The target is small ribosomal subunit protein bS16 from the Terrabacteria group.

Target sequence: MAVKLRLTRVGKTKQPQYRIVAADARSPRDGRFIEILGQYNPREEPSLINVDNDKIVKWLSEGAQPSERVAKIIKISGAQEQYEAAKAAGK

Starting nanobody, numbered sequentially along the chain: QLQLVESGGGLVQAGGSMRLSCAASGSSSTYYMGWHRQAPGKQRELVAAIGSYGTSYDDSVKGRFTISRDNTKNTVYLQMNSLKVEDTAVYYCARADVRRLEYAYWGQGTQVTVSS

Co-folded model of the target and the binder:
Amino acid sequence: MAVKLRLTRVGKTKQPQYRIVAADARSPRDGRFIEILGQYNPREEPSLINVDNDKIVKWLSEGAQPSERVAKIIKISGAQEQYEAAKAAGK
Amino acid sequence: QLQLVESGGGLVQAGGSMRLSCAASGSSSTYYMGWHRQAPGKQRELVAAIGSYGTSYDDSVKGRFTISRDNTKNTVYLQMNSLKVEDTAVYYCARADVRRLEYAYWGQGTQVTVSS
């Protein structure tokens, strides 16, 4: 069963706002999701990245696959490093 | 144009404390700032980050380091307590470019040396 960590658009075309979500890979991009992991609003002032690192690490440990943009976001937030540290310590 | 200037580094005894400052100029935004460090022969690593709604820390510094922000001064701080010799490194302040999704703006770095 494949879970993706991906951006779901919630804002208007001129003012894109995104949720970061865990979703079944078979679900439509703007459809239902399993869990909200954060927000990414690149064009607001001030610009926003707000993520729950603990939830992200949980999903990564269960094999979830981040999209390209989510992968970059979690490197900025430190969640990727946190996951790698937990993996080395307990797997 | 964004400029980041670190200050506050120096020599300190193990067990001691030090506060680093990172002043940002040329931009009103200090959202999503991070302190990174690089010890000799090691890769640069993220130590602490502060965003709009929270902070994060590398496991090796949790409970000892605190990142904070004063938006009226466009300054981010790193309070370092209970310093250890392994904390010796050049510390860099960096700001994320939210559209590029990377830490794109870096200060010059400030040396922190912890002696035993």
């Amino acid at each position: 069963m494949a879970v993706k960590l991906r951006l779901t658009r919630v804002g208007k075309t001129k003012q894109p706002q995104y949720r970061i979500v865990a979703a079944d890979a078979r679900s439509p991009r703007d459809g239902r999701f399993i869990e909200i992991l954060g927000q990414y609003n690149p064009r607001e002032e001030p610009s926003l990245i707000n993520v729950d690192n603990d939830k992200i690490v949980k999903w990564l440990s269960e094999g979830a696959q981040p999209s390209e943009r989510v992968a970059k976001i979690i490197k900025i937030s430190g969640a990727q490093e946190q996951y790698e540290a937990a993996k080395a310590a307990g797997k | 144009q964004l400029q980041l200037v670190e200050s506050g580094g120096g020599l300190v005894q193990a067990g001691g404390s030090m506060r680093l400052s990172c002043a940002a100029s040329g931009s009103s935004s200090t959202y999503y700032m991070g302190w990174h460090r690089q010890a000799p022969g090691k890769q640069r690593e993220l130590v602490a980050a502060i965003g709009s709604y929270g902070t994060s820390y590398d496991d090796s510094v949790k409970g000892r380091f605190t990142i904070s922000r004063d938006n009226t001064k466009n300054t981010v701080y790193l309070q370092m307590n209970s310093l250890k010799v392994e904390d010796t490194a050049v510390y860099y302040c960096a700001r994320a470019d939210v559209r590029r999704l990377e830490y794109a703006y870096w200060g010059q770095g400030t040396q922190v040396t912890v002696s035993s």

All structures and binding outcomes here are computed predictions, not experimental measurements.

Step 1 makes the substitution L101Y in the binder's CDR3, where the leucine rests against target Y40 and the helix residues R69, K72, I73 and I76. The result is a large predicted loss, and the starting design remains the current lead. The variant cannot be placed reliably on the target. A rigid, hydroxyl-bearing ring may not fit the space that leucine fills.

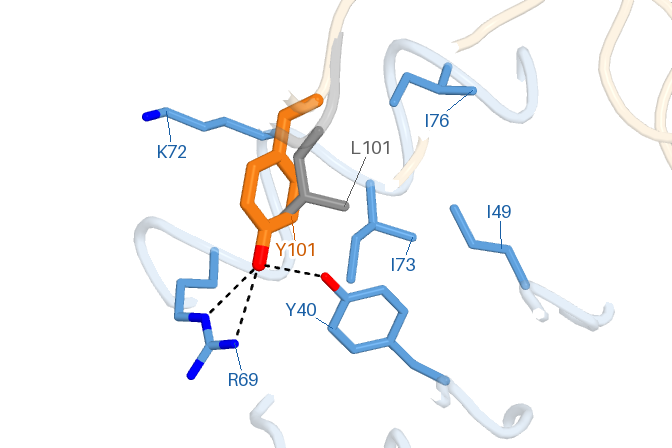
Binder L101Y is shown with the old side chain in gray, the new one in orange, and target Y40, I49, R69, K72, I73 and I76 in blue. Here and below, any dashes link polar atoms that lie close in one sampled model; the text counts only contacts that most of the models share.

Step 2 tries Y32F in CDR1, at a tyrosine touching target I49, I76 and S77. Computed binding is essentially unchanged, and the substitution is not kept. F32 retains only I49, while binder V98 loses its packing with target Y40 and binder L101 parts from target I76. The hydroxyl appears dispensable.

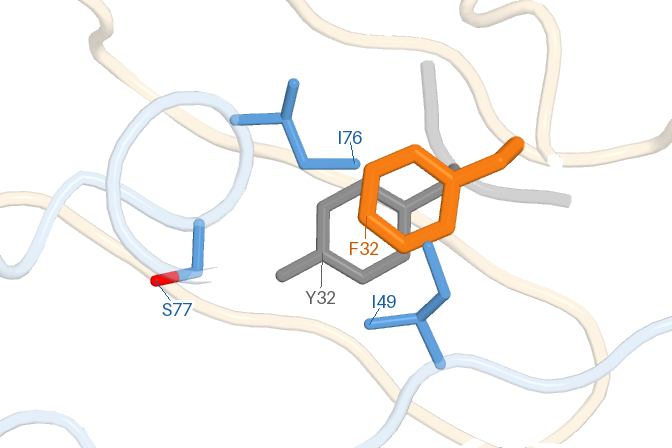
Binder Y32F is shown with target I49, I76 and S77.

Step 3 is R99Y in CDR3. The arginine lies against target P42, near the like charge of target R43. There is no clear predicted gain or loss, so arginine stays. Y99 contacts both residues and hydrogen bonds to the P42 backbone, while binder V98 stops packing against target Y40. These changes may offset one another.

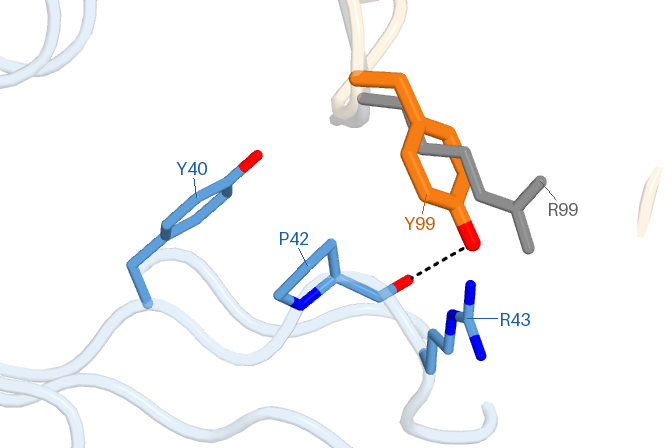
Binder R99Y appears beside target Y40, P42 and R43.

Step 4, Y31I, replaces a CDR1 tyrosine that leans on P46 in a target loop. Computed binding goes down, and the tyrosine is retained. I31 still touches P46, so the contacts do not explain the loss, though aromatic rings often stack well on proline.

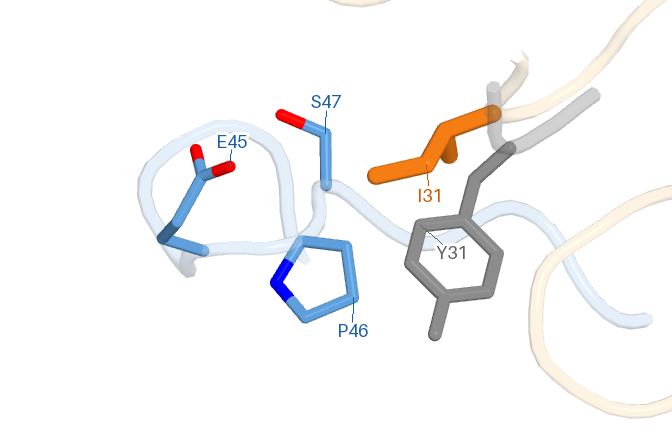
Binder Y31I is drawn with target E45, P46 and S47.

Step 5 introduces V98A in CDR3. The valine makes a backbone hydrogen bond to target Y40 and sits among target Y40, P42, S47 and I49. A large predicted gain makes this variant the current lead. A98 keeps the hydrogen bond but packs only against I49, and binder Y53 loses touch with target L48. A smaller side chain probably lets the backbone settle against the target with less crowding.

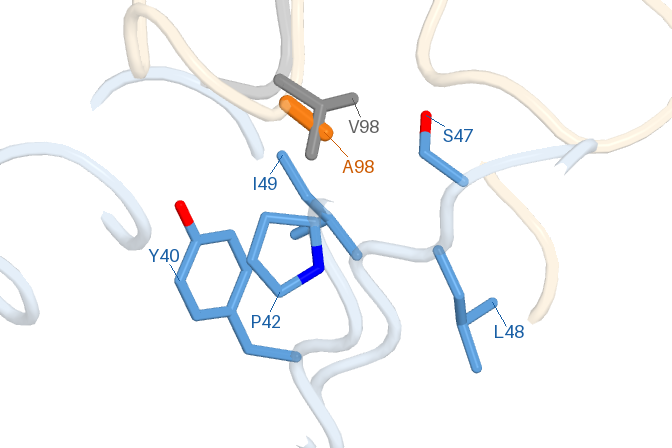
Binder V98A is shown among target Y40, P42, S47, L48 and I49.

Step 6 tests R99K on that lead, at the arginine that meets target P42 close to target R43. The substitution is predicted to destabilize the complex and is dropped. K99 only grazes target Y40 and P42. Lysine keeps the positive charge but gives up the proline packing that arginine and tyrosine both provide, which may be the cost.

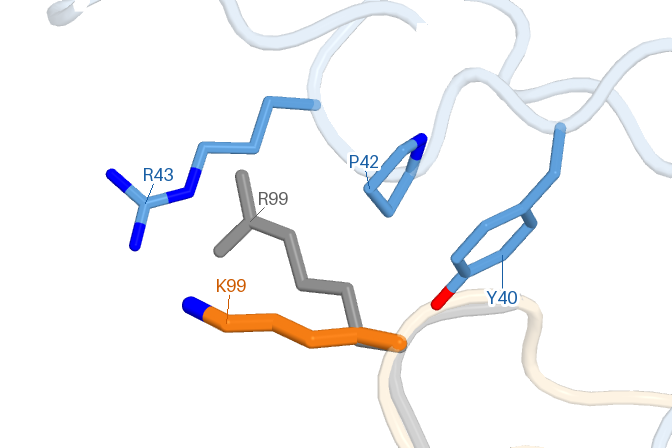
Binder R99K is drawn near target Y40, P42 and R43.

Step 7 makes Y53W in CDR2, where the tyrosine contacts target N50. The outcome is a predicted loss, leaving the current lead in place. W53 reaches target V51, I76 and S77 instead. Binder Y32 trades I76 and S77 for target S47 and L48, with a hydrogen bond to the S47 backbone. The larger indole seems to displace its neighbor from the helix.

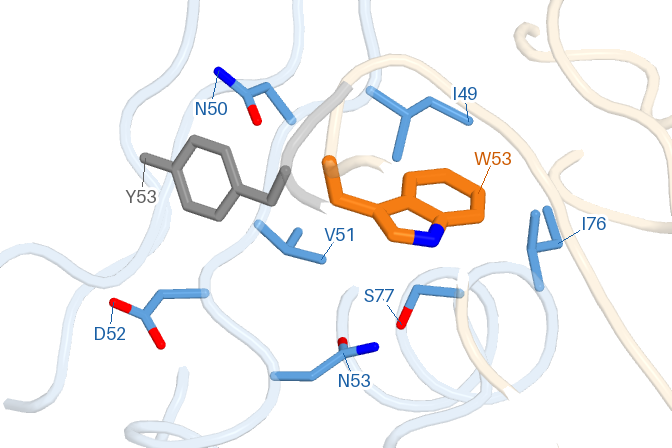
Binder Y53W appears with target residues including N50, V51, I76 and S77.

Step 8 is Y103M in CDR3. The tyrosine lies against target I76 and hydrogen bonds to its backbone. Computed binding falls sharply, and the variant is set aside. No dependable bound arrangement emerges. Methionine has neither the flat ring nor the hydroxyl, and losing both plausibly removes an anchor.

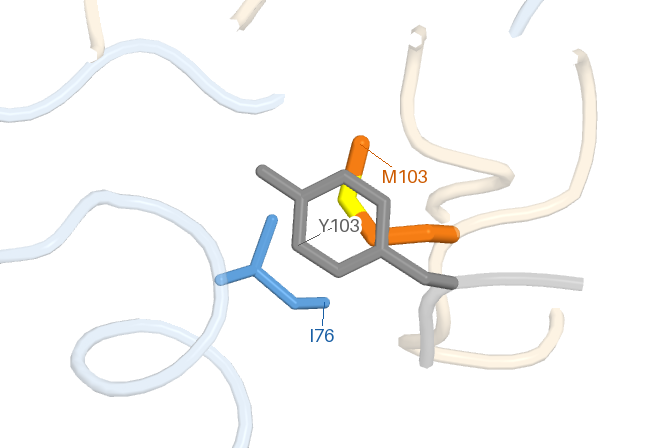
Binder Y103M is shown next to target I76.

Step 9 tries A98L, at the alanine that touches target I49 and forms a backbone hydrogen bond to target Y40. Computed binding goes down, so alanine stays. L98 preserves both interactions and adds contacts with target S47 and L48. As with valine, wider contact accompanies a poorer prediction, suggesting that room here is limited.

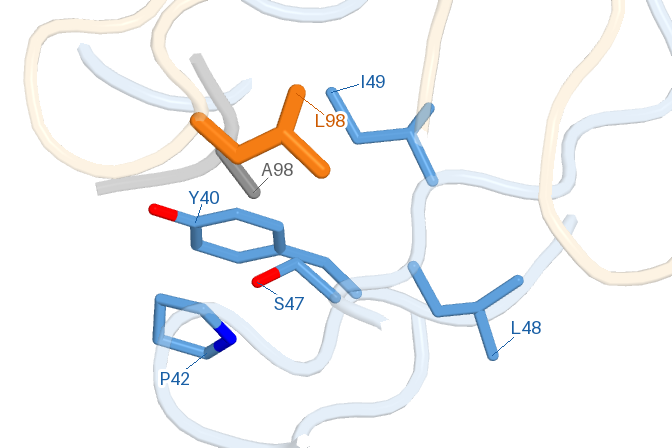
Binder A98L is drawn among target Y40, P42, S47, L48 and I49.

Step 10 introduces G54S in CDR2, at a glycine with no consistent target contact. The substitution is predicted to stabilize the complex and joins V98A in the current lead. S54 only brushes target V51, which hardly explains the gain. Serine is less flexible than glycine and might help hold the loop in shape.

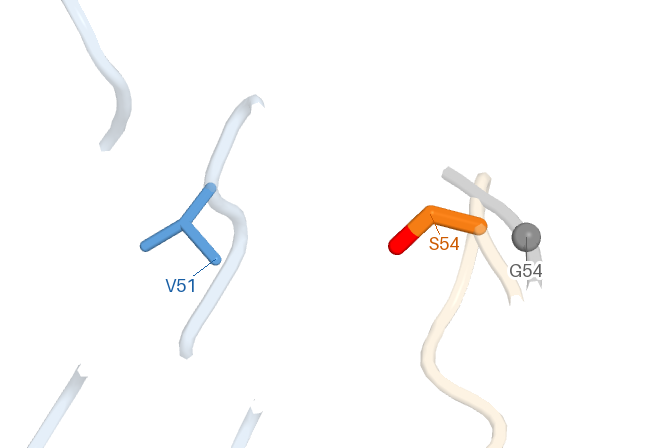
Binder G54S appears beside target V51.

Step 11 makes L101K. In the current lead, the leucine nestles against target Y40, R69, K72 and I73. A large predicted loss follows, and leucine is kept. The variant has no trustworthy modelled position on the target. A positive charge beside R69 and K72 is likely to be repelled, and costly to bury.

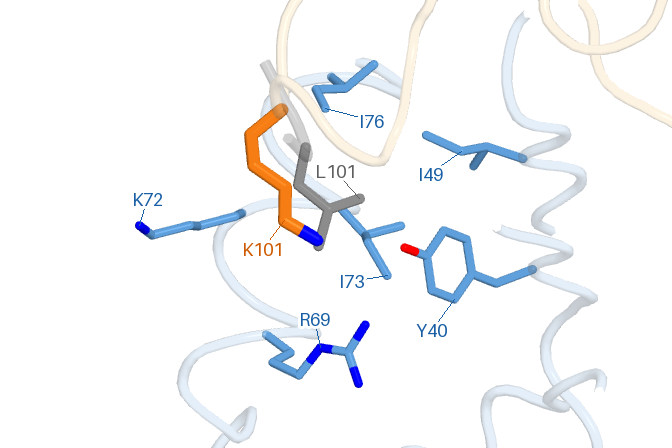
Binder L101K is shown with target residues including Y40, R69, K72 and I73.

Step 12, L101F, replaces the same leucine between target Y40 and the helix. It is predicted to destabilize the complex severely and is not carried forward. The placement is too uncertain to assign contacts. Since phenylalanine is nonpolar, hydrophobicity alone appears insufficient, and the hydroxyl was probably not tyrosine's only problem.

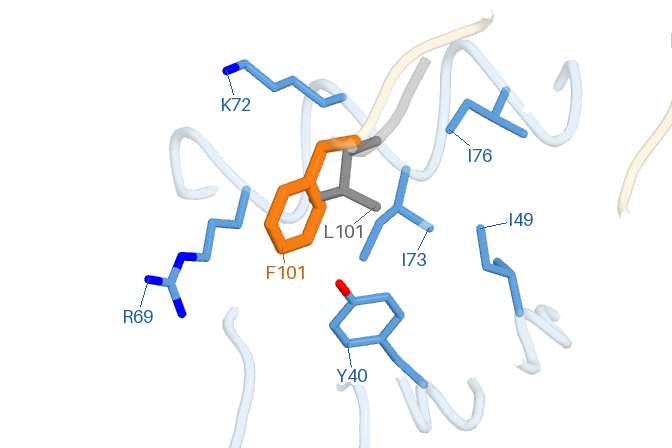
Binder L101F is drawn with target Y40, I49, R69, K72, I73 and I76.

Step 13 tests L101W, again at the leucine touching target Y40, R69, K72 and I73. Computed binding drops steeply, and the current lead stands. No convincing complex is modelled. Taken together, the substitutions here suggest a snug site suited to a branched aliphatic side chain.

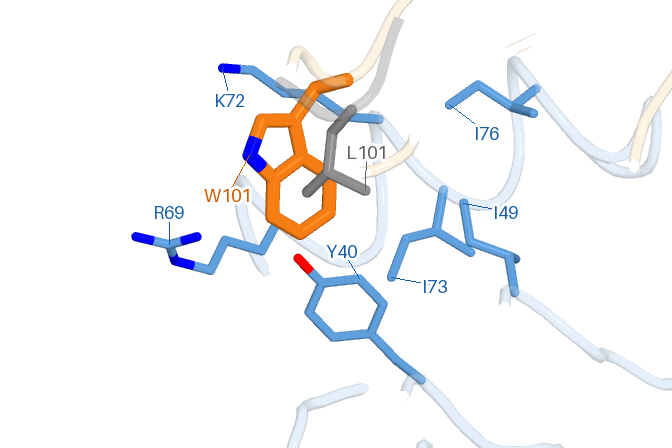
Binder L101W appears among target Y40, I49, R69, K72, I73 and I76.

Step 14 is Y103F, removing the hydroxyl from the tyrosine that contacts target I76 and bonds to its backbone. This brings a predicted loss, so tyrosine remains. F103 still rests on I76 without the hydrogen bond, and binder framework residue D59 loses contact with target A85. The loss is milder than with methionine, which suggests that ring and hydroxyl each contribute.

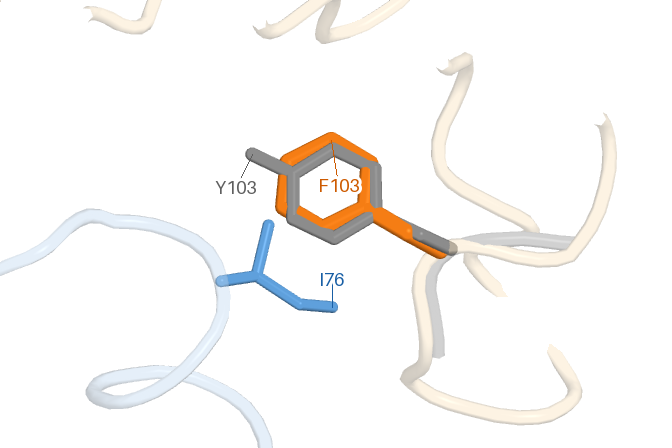
Binder Y103F is drawn beside target I76.

Step 15 tries Y32E, at the tyrosine lying across target I49, I76 and S77. The predicted loss is large, and the substitution is discarded. Its contacts cannot be read with any confidence. Given that phenylalanine was tolerated earlier, the likely problem is exchanging a ring for a charge on a mostly nonpolar patch.

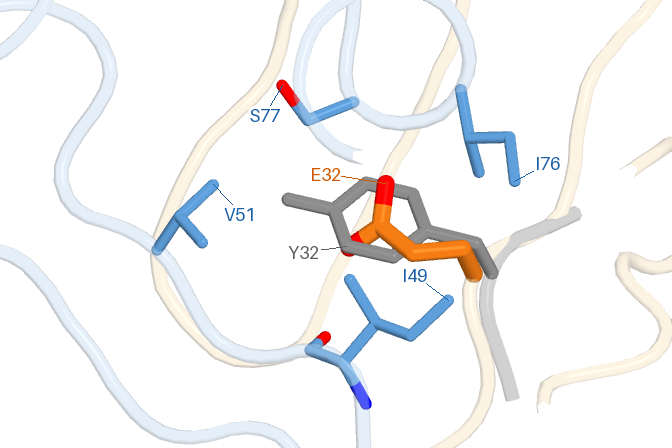
Binder Y32E is shown with target I49, V51, I76 and S77.

Step 16 makes A98L with G54S now present. The alanine still touches target I49 and hydrogen bonds through its backbone to target Y40. Computed binding goes far down, and alanine is retained. L98 keeps these interactions and adds target S47 and L48, but the binder shifts. Binder Y31, Y32 and L46 lose their contacts with target P46, S77 and E81, respectively. The extra bulk seems to be accommodated at the expense of the wider interface.

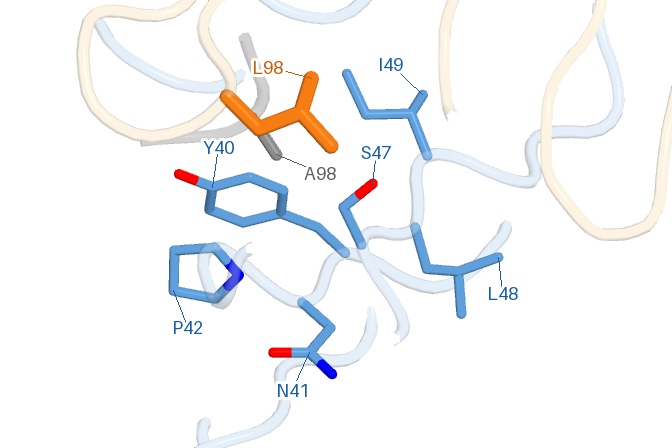
Binder A98L appears with target Y40, N41, P42, S47, L48 and I49.

The best design overall carries V98A and G54S. It shows a large predicted gain over the start, and its interface is modelled with confidence.

Final sequence: QLQLVESGGGLVQAGGSMRLSCAASGSSSTYYMGWHRQAPGKQRELVAAIGSYSTSYDDSVKGRFTISRDNTKNTVYLQMNSLKVEDTAVYYCARADARRLEYAYWGQGTQVTVSS

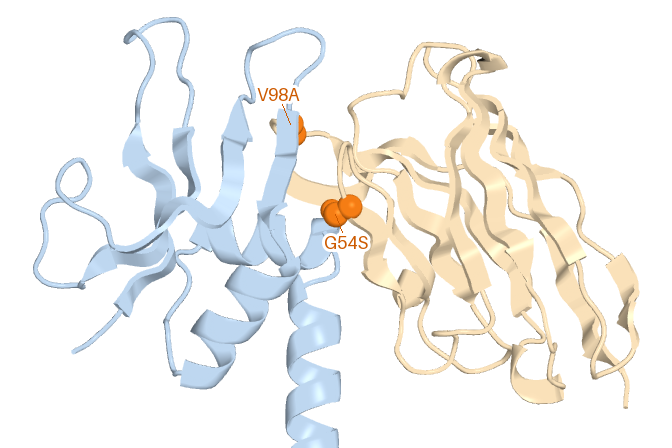
The whole final complex is shown with the target in pale blue, the binder in pale orange, and the side chains changed by V98A and G54S as orange spheres.

The predictions favor a binder whose CDR3 fits closely between target Y40, I49 and the helix bearing R69 to I76. That means a small alanine at binder position 98 with its backbone bonded to target Y40, leucine at 101, and tyrosine at 103 to pack against and hydrogen bond to target I76. Binder position 99 accepts arginine or tyrosine, both of which lie against target P42.

In the other binder loops, the predictions favor tyrosine at 31 against target P46, an aromatic ring at 32 against target I49, tyrosine at 53 beside target N50, and serine over glycine at 54. They disfavor bulk at 98, aromatic rings or lysine at 101, methionine or phenylalanine at 103, lysine at 99, isoleucine at 31, glutamate at 32 and tryptophan at 53. On this surface, computed binding appears to depend more on how well a side chain fits than on how many residues it touches.